Nanobody mutations against a bacterial TfoX/Sxy family protein

The nanobody covered a patch of strands and loops on this TfoX/Sxy family protein, where methionines and aromatic side chains lay beside a basic edge. All structures and affinity changes here came from computational modelling, and none were measured.

Target: MPPDPTLVIRLREACLPHGAVEKSMFGGLAFMVRGHMACGILGRDLMARVGPPAAAAALGRPGVRPMDFTGRPLAGYLYVGPAGTRTDRMLADWVRACVSFVGSLPPRTTGSPRRRAPGKKSGTAGVKAAKSGSRRSPRG

Starting nanobody: DVQLVESGGGLVQPGGSLRLSCAASESLFRGNPMAWYRQGPGEQRELVAVIDPSGDAEYADSVKGRFTISRDNAKNMVYLLMSNLRPEDTAVYYCNRDKNAPWGQGTQVTVSS

In silico complex, binder last:
Amino acid sequence: MPPDPTLVIRLREACLPHGAVEKSMFGGLAFMVRGHMACGILGRDLMARVGPPAAAAALGRPGVRPMDFTGRPLAGYLYVGPAGTRTDRMLADWVRACVSFVGSLPPRTTGSPRRRAPGKKSGTAGVKAAKSGSRRSPRG
Amino acid sequence: DVQLVESGGGLVQPGGSLRLSCAASESLFRGNPMAWYRQGPGEQRELVAVIDPSGDAEYADSVKGRFTISRDNAKNMVYLLMSNLRPEDTAVYYCNRDKNAPWGQGTQVTVSS
Repeated sequence: MPPDPTLVIRLREACLPHGAVEKSMFGGLAFMVRGHMACGILGRDLMARVGPPAAAAALGRPGVRPMDFTGRPLAGYLYVGPAGTRTDRMLADWVRACVSFVGSLPPRTTGSPRRRAPGKKSGTAGVKAAKSGSRRSPRG
Repeated sequence: DVQLVESGGGLVQPGGSLRLSCAASESLFRGNPMAWYRQGPGEQRELVAVIDPSGDAEYADSVKGRFTISRDNAKNMVYLLMSNLRPEDTAVYYCNRDKNAPWGQGTQVTVSS
């Protein structure tokens, strides 16, 4: 489901003051702080990484649901539906919480230690092409 | 249209390694956290590892230090590198976005002495 165009515009505005880096993904949208996803959009819902204490405290608020993986919520992540982002002030509060949490984390992905061990070129044309221009997206 | 195809399972000795792969449709994969689950005989499906779109990962305690989840956002692929496998890791392994998306067929991992 493509991201709601109205929520996209609103989220961009809310993220602008924080210097978050927008990343377009195939049909998705995420805002990065120090290489970590702070928030993003799934259809009409905000995906919000607010950290475990804030996520637990936010349950019960309008539109808030945990990201539930077979009855085990992913700690620190929420889905926030339209009822929880109805006003721009509500959205800005979520963004601030996301940026605050993610901004406290060590920077991600820079200087990944494994520069390729150049010693052993497999000699195979090694589908190194696999490092297609899609690029340097963070390697998990 | 949502599709998931898990592969890479097999029979392996204790202490061995396997790398599982998951090809996901764009609509399922796009900008979502992705996870690996497993289901052993007679057990409920349980979460093994989760990875968000930026590559940050969390693991079940039982696999921490032995398994590594990764993703390739350009190819809509998720991987699980399993090392130092134990008989209790025997299960059908599934990938998915969350419990509400349709499940794939899974891939069987059997660790036998």

Numbering is sequential along each chain, with no antibody scheme. Initially, CDR1 lay near the target's M25, F26 and M67, CDR2 faced its M37, R49, Y77 and R108, and the framework and CDR3 met its loop around F69. Every mutation was made in the nanobody, and each step was compared with the current lead, the best design up to then.

Step 1 was D52Q/D56Y in CDR2. D52 formed a salt bridge with the target's R49 and hydrogen-bonded to its Y77, while D56 paired with its R49 and R108 and hydrogen-bonded to H36. Predicted affinity fell sharply, and no reliable pose emerged. Removing both negative charges probably left the basic edge without partners.

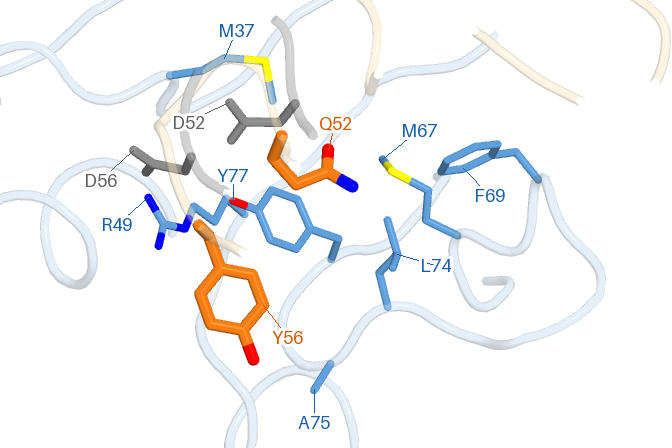
D52Q/D56Y near target R49 and Y77, with old side chains gray, new ones orange and target residues blue. Each close-up shows one of several predicted models, with close polar atoms joined by dashes; the text counts only contacts that most of the models share.

Step 2, D98E, lengthened a CDR3 residue that rested against the target's F69. The decrease in predicted affinity was large. With no trustworthy pose the cause was unclear, but preserving the charge was not enough.

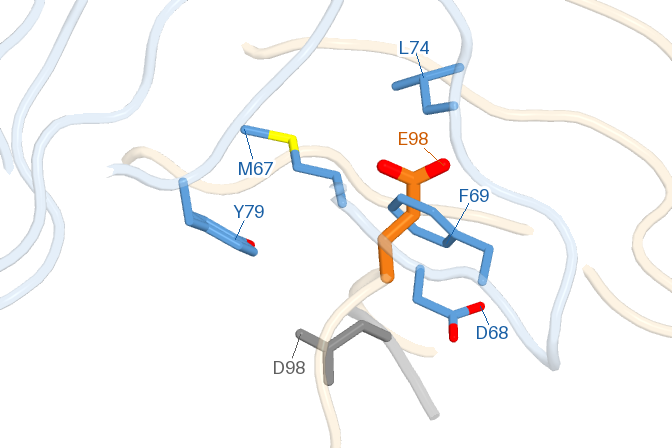
D98E beside target D68 and F69.

In step 3, G31N added a small polar side chain where CDR1 only grazed the target's M25 and M47. Predicted affinity fell, and the binding mode was uncertain. An amide may have been a poor match for these greasy neighbours.

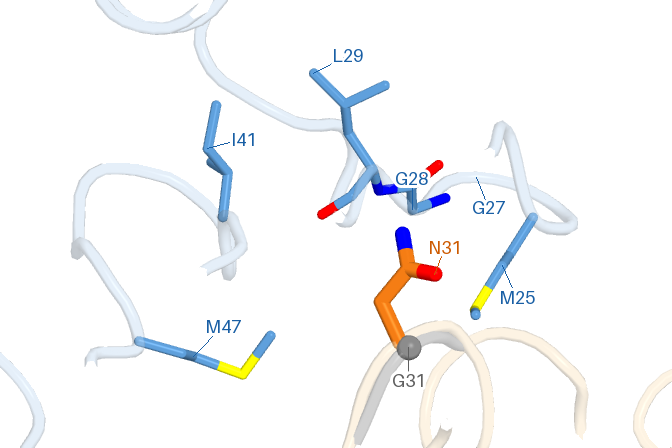
G31N near target M25 and M47.

Step 4, G31R/D56W, changed that glycine along with the aspartate bridging the target's R49 and R108. Predicted affinity dropped steeply, without a dependable pose. Tryptophan cannot form those salt bridges, though the new arginine could also have contributed.

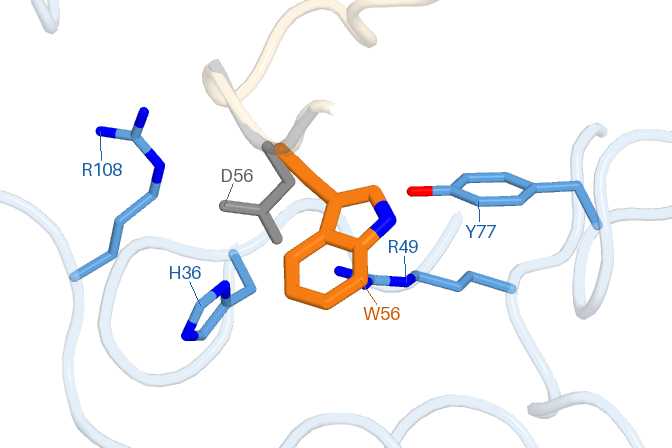
D56W among target H36, R49 and R108.

Step 5 exchanged basic residues with R30K/K99R. R30 lay against the target's F26 and G27, hydrogen-bonding to the F26 backbone, and K99 made a salt bridge with its D68. Predicted affinity decreased. The complex could not be modelled convincingly, and since both charges survived, side-chain shape may have mattered.

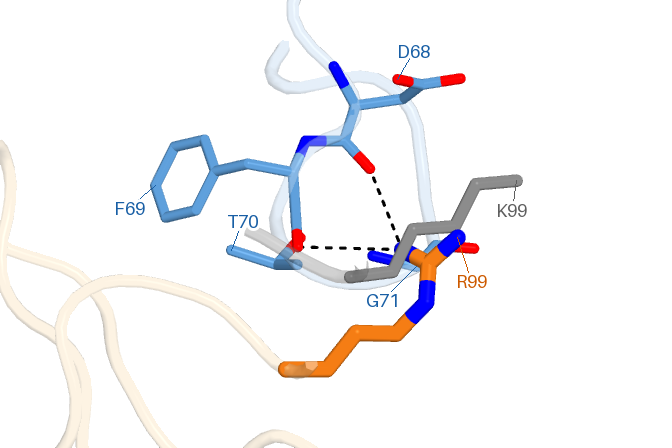
K99R beside target D68 and T70.

Step 6 was E58A/Y59R in CDR2, where E58 leaned on the target's L74 and Y59 just brushed its R72. A large fall in predicted affinity followed, with the pose unresolved. Lost packing or added positive charge near R72 could have been responsible.

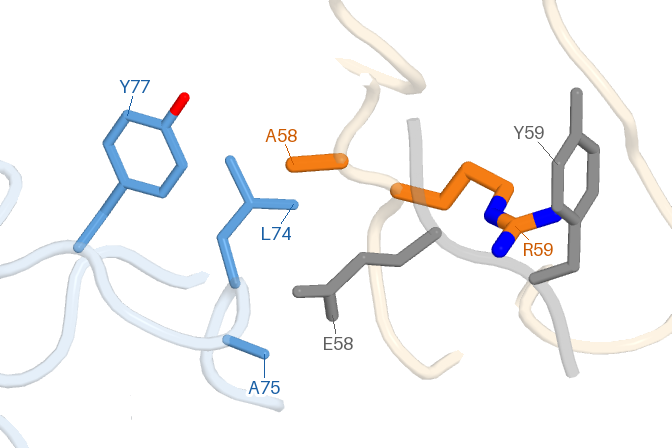
E58A/Y59R near target L74 and A75.

Step 7, R30D/D56E, reversed the charge beside the target's F26 and extended the acid held by its H36, R49 and R108. Predicted affinity decreased greatly, and no credible pose was found. Glutamate may have overreached that polar site, but R30D confounded the comparison.

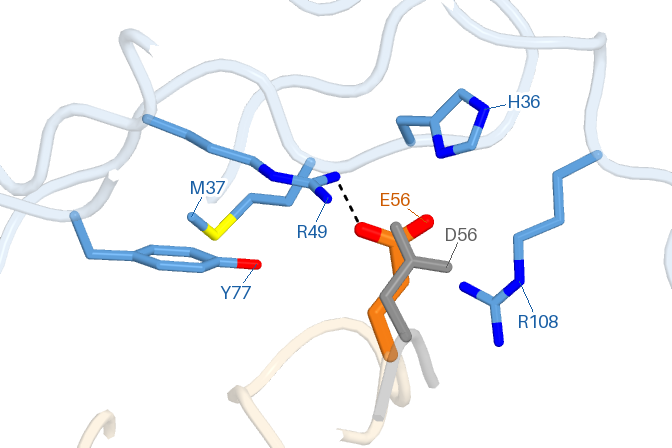
D56E facing target H36, R49 and R108.

Step 8 altered the tip of CDR2 with P53S/S54R. P53 sat against the target's M25 and M37, while S54 nestled among its M32, H36 and M37 and hydrogen-bonded to the M37 backbone. Predicted affinity fell a long way, leaving the placement in doubt. Plausibly the turn lost proline's rigidity, or arginine did not fit.

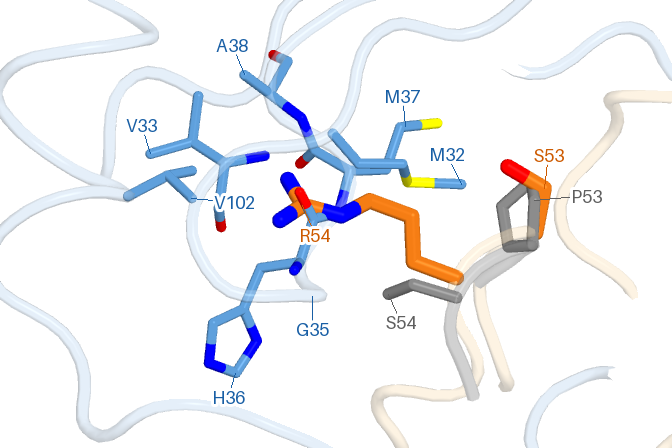
P53S/S54R near target M32, H36 and M37.

Step 9 made D52Y alone, replacing a partner of the target's R49 and Y77. It brought a steep decrease in predicted affinity. No firm pose was available, but the site probably suited a short carboxylate better than a bulky neutral ring.

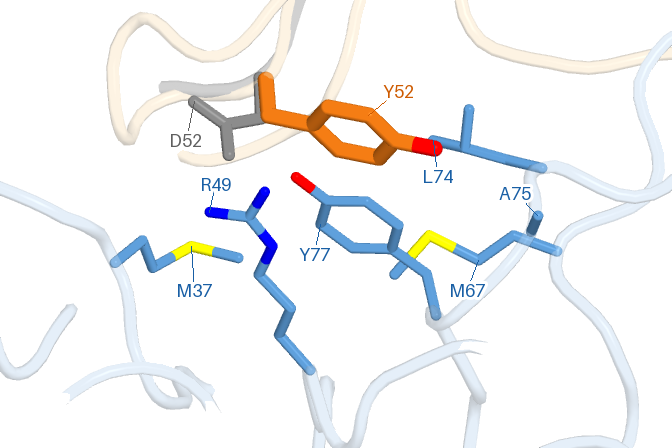
D52Y beside target R49 and Y77.

Step 10, D52K/D98M, replaced the aspartates touching the target's R49 and Y77 in CDR2 and its F69 in CDR3. Predicted affinity fell heavily, with no settled binding mode. Lysine may have been repelled by R49, although the effect of D98M could not be separated.

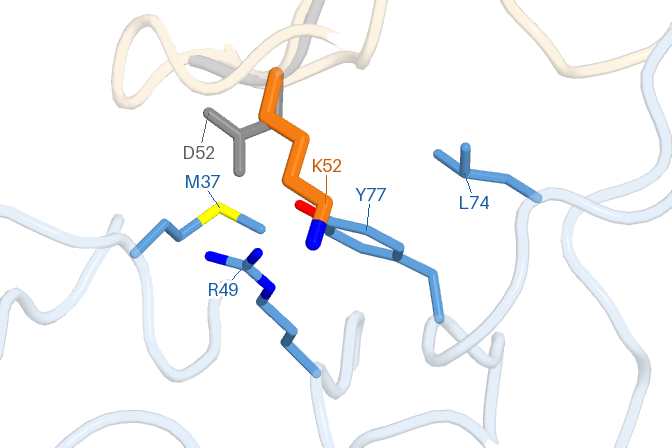
D52K near target R49 and Y77.

Step 11, R30G, removed the side chain lying along the target's F26 and G27. Predicted affinity rose, and this became the current lead. Glycine made only faint contact and the hydrogen bond disappeared, but the nanobody's N76 now packed against target F26. Losing arginine may have let the loop settle more comfortably.

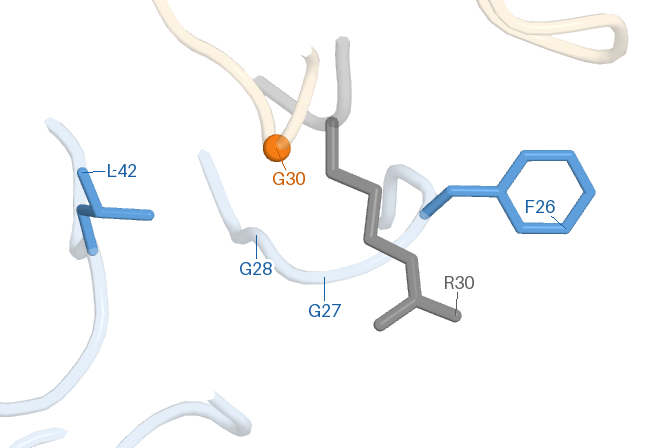
R30G beside target F26 and G27.

Step 12 added P33V/D52G to that lead. P33 in CDR1 touched the target's M67, and D52 engaged its R49 and Y77. Predicted affinity decreased sharply, and the pose was unreliable. Loss of the aspartate was a likely contributor, given step 9, though valine was not tested alone.

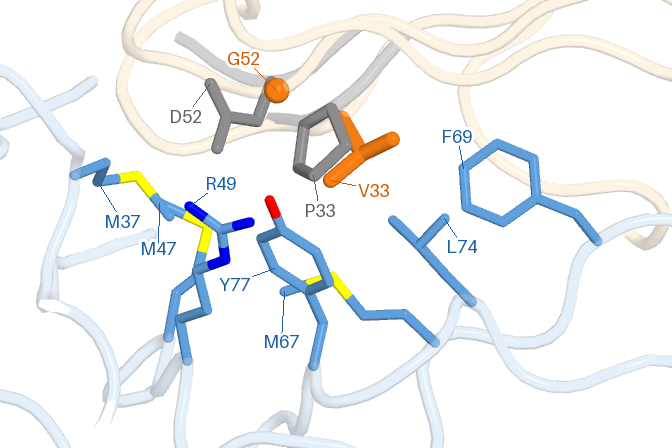
P33V/D52G near target R49, M67 and Y77.

Step 13 was G31Y/E58Q. In the current lead, G31 skimmed the target's M25, M37 and M47, and E58 hardly reached its L74 and A75. Predicted affinity increased, so both mutations were kept. Y31 packed against target K23, S24 and M25, while Q58 packed against L74 and A75 and hydrogen-bonded to the A75 backbone. The pose shifted too, moving the nanobody's P33 from target M67 to F69 and its L47 from F69 to T70. Tyrosine offers more nonpolar surface than the earlier asparagine, and glutamine can donate a hydrogen bond, so either could have helped.

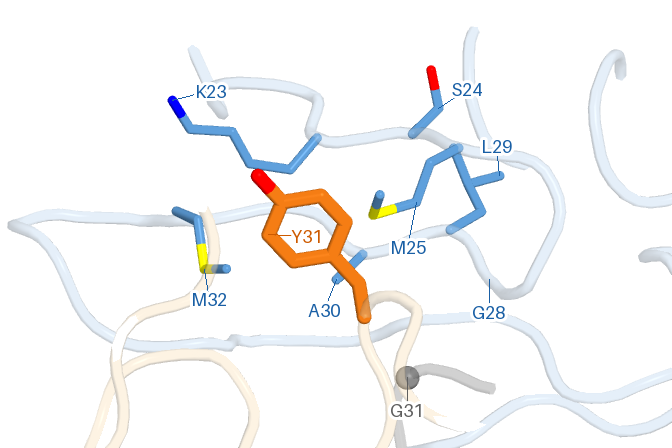
G31Y against target K23, S24 and M25.

Step 14 was N32Y/P33F in CDR1. N32 hydrogen-bonded to the backbone of the target's G27, and P33 rested on its F69. Predicted affinity rose, making this the current lead. F33 reached target M37, M67, F69, L74 and Y77, whereas Y32 made only glancing contact with M25 and F26. As the pose moved, the nanobody's V2 and L28 gained packing against target F26, and Y31 left S24 but formed a backbone hydrogen bond with F26. Filling a hydrophobic pocket was a plausible explanation, although neither mutation was isolated.

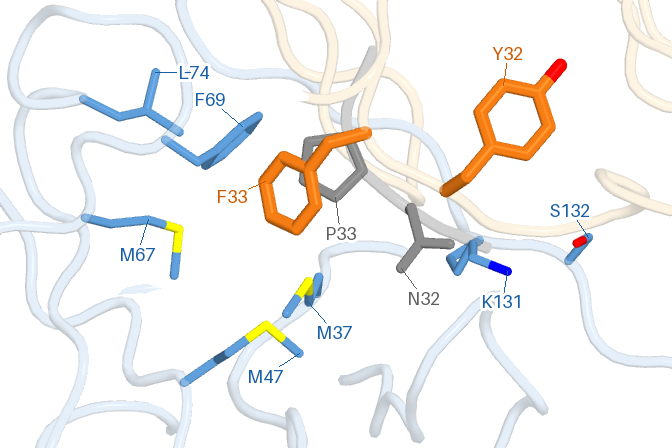
N32Y/P33F near target M37, M67, F69 and L74, with the old binder laid onto the new pose.

Step 15, F33K/D56G, changed both that pocket residue and the aspartate paired with the target's R49 and R108. The fall in predicted affinity was large, and no convincing pose remained. A charge among nonpolar groups and the loss of salt bridges could each have been costly.

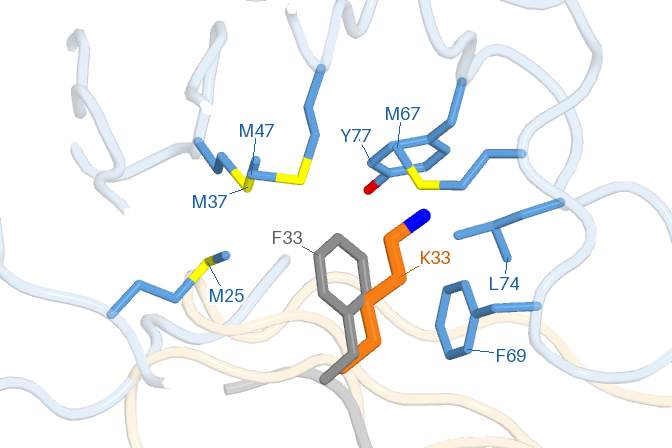
F33K among target M37, M67, F69 and L74.

Step 16, G30W, placed a large ring at a position that now had no consistent target contact. Predicted affinity was about unchanged, so glycine stayed. W30 only brushed target S24, M25 and F26, and a pose shift took the nanobody's V2 and L28 away from F26. The position seemed to tolerate bulk without profiting from it.

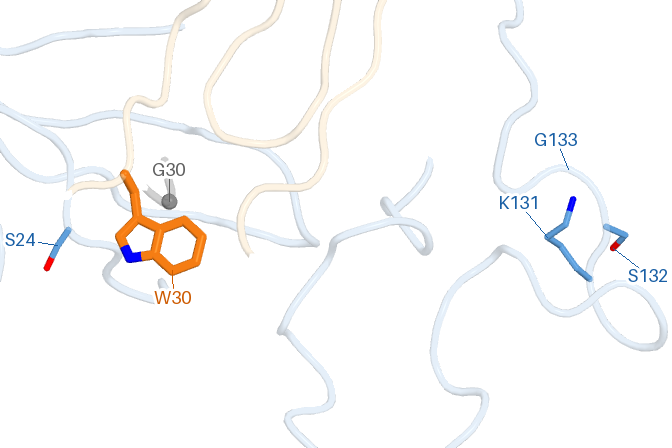
G30W near target S24.

The best design came from step 14 and carried R30G/G31Y/N32Y/P33F/E58Q. Its predicted affinity was far above that of the start, and its interface was modelled with confidence.

Final nanobody: DVQLVESGGGLVQPGGSLRLSCAASESLFGYYFMAWYRQGPGEQRELVAVIDPSGDAQYADSVKGRFTISRDNAKNMVYLLMSNLRPEDTAVYYCNRDKNAPWGQGTQVTVSS

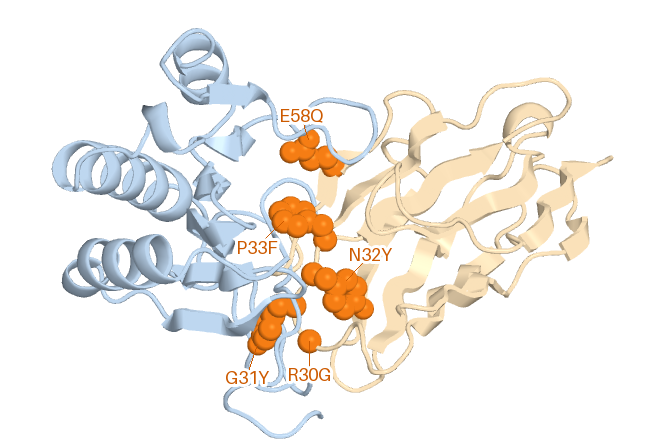
The final complex, with the target pale blue, the nanobody pale orange and side chains that differ from the start as orange spheres.

For this target, the predictions favored aromatic packing beside a short, acidic CDR2 turn. Nanobody F33 occupied the pocket lined by target M37, M67, F69, L74 and Y77, and Y31 covered target K23, M25 and M32. Nanobody V2, L28 and R97 surrounded target F26, Q58 bonded to the target's A75 backbone, and Y37, L47, V50 and K99 held the target loop around T70.

They also favored keeping nanobody D52 for its hydrogen bond to target Y77, D56 for its salt bridges to target R49 and R108, and the compact P53 and S54 between them, though of these only D52 was mutated alone. Glycine sufficed at position 30. The changes to avoid were asparagine at 31, glutamate at 98, tyrosine at 52 and, on the weaker evidence of paired mutations, a charge at 33 or any other replacement in the 52, 53, 54 and 56 cluster.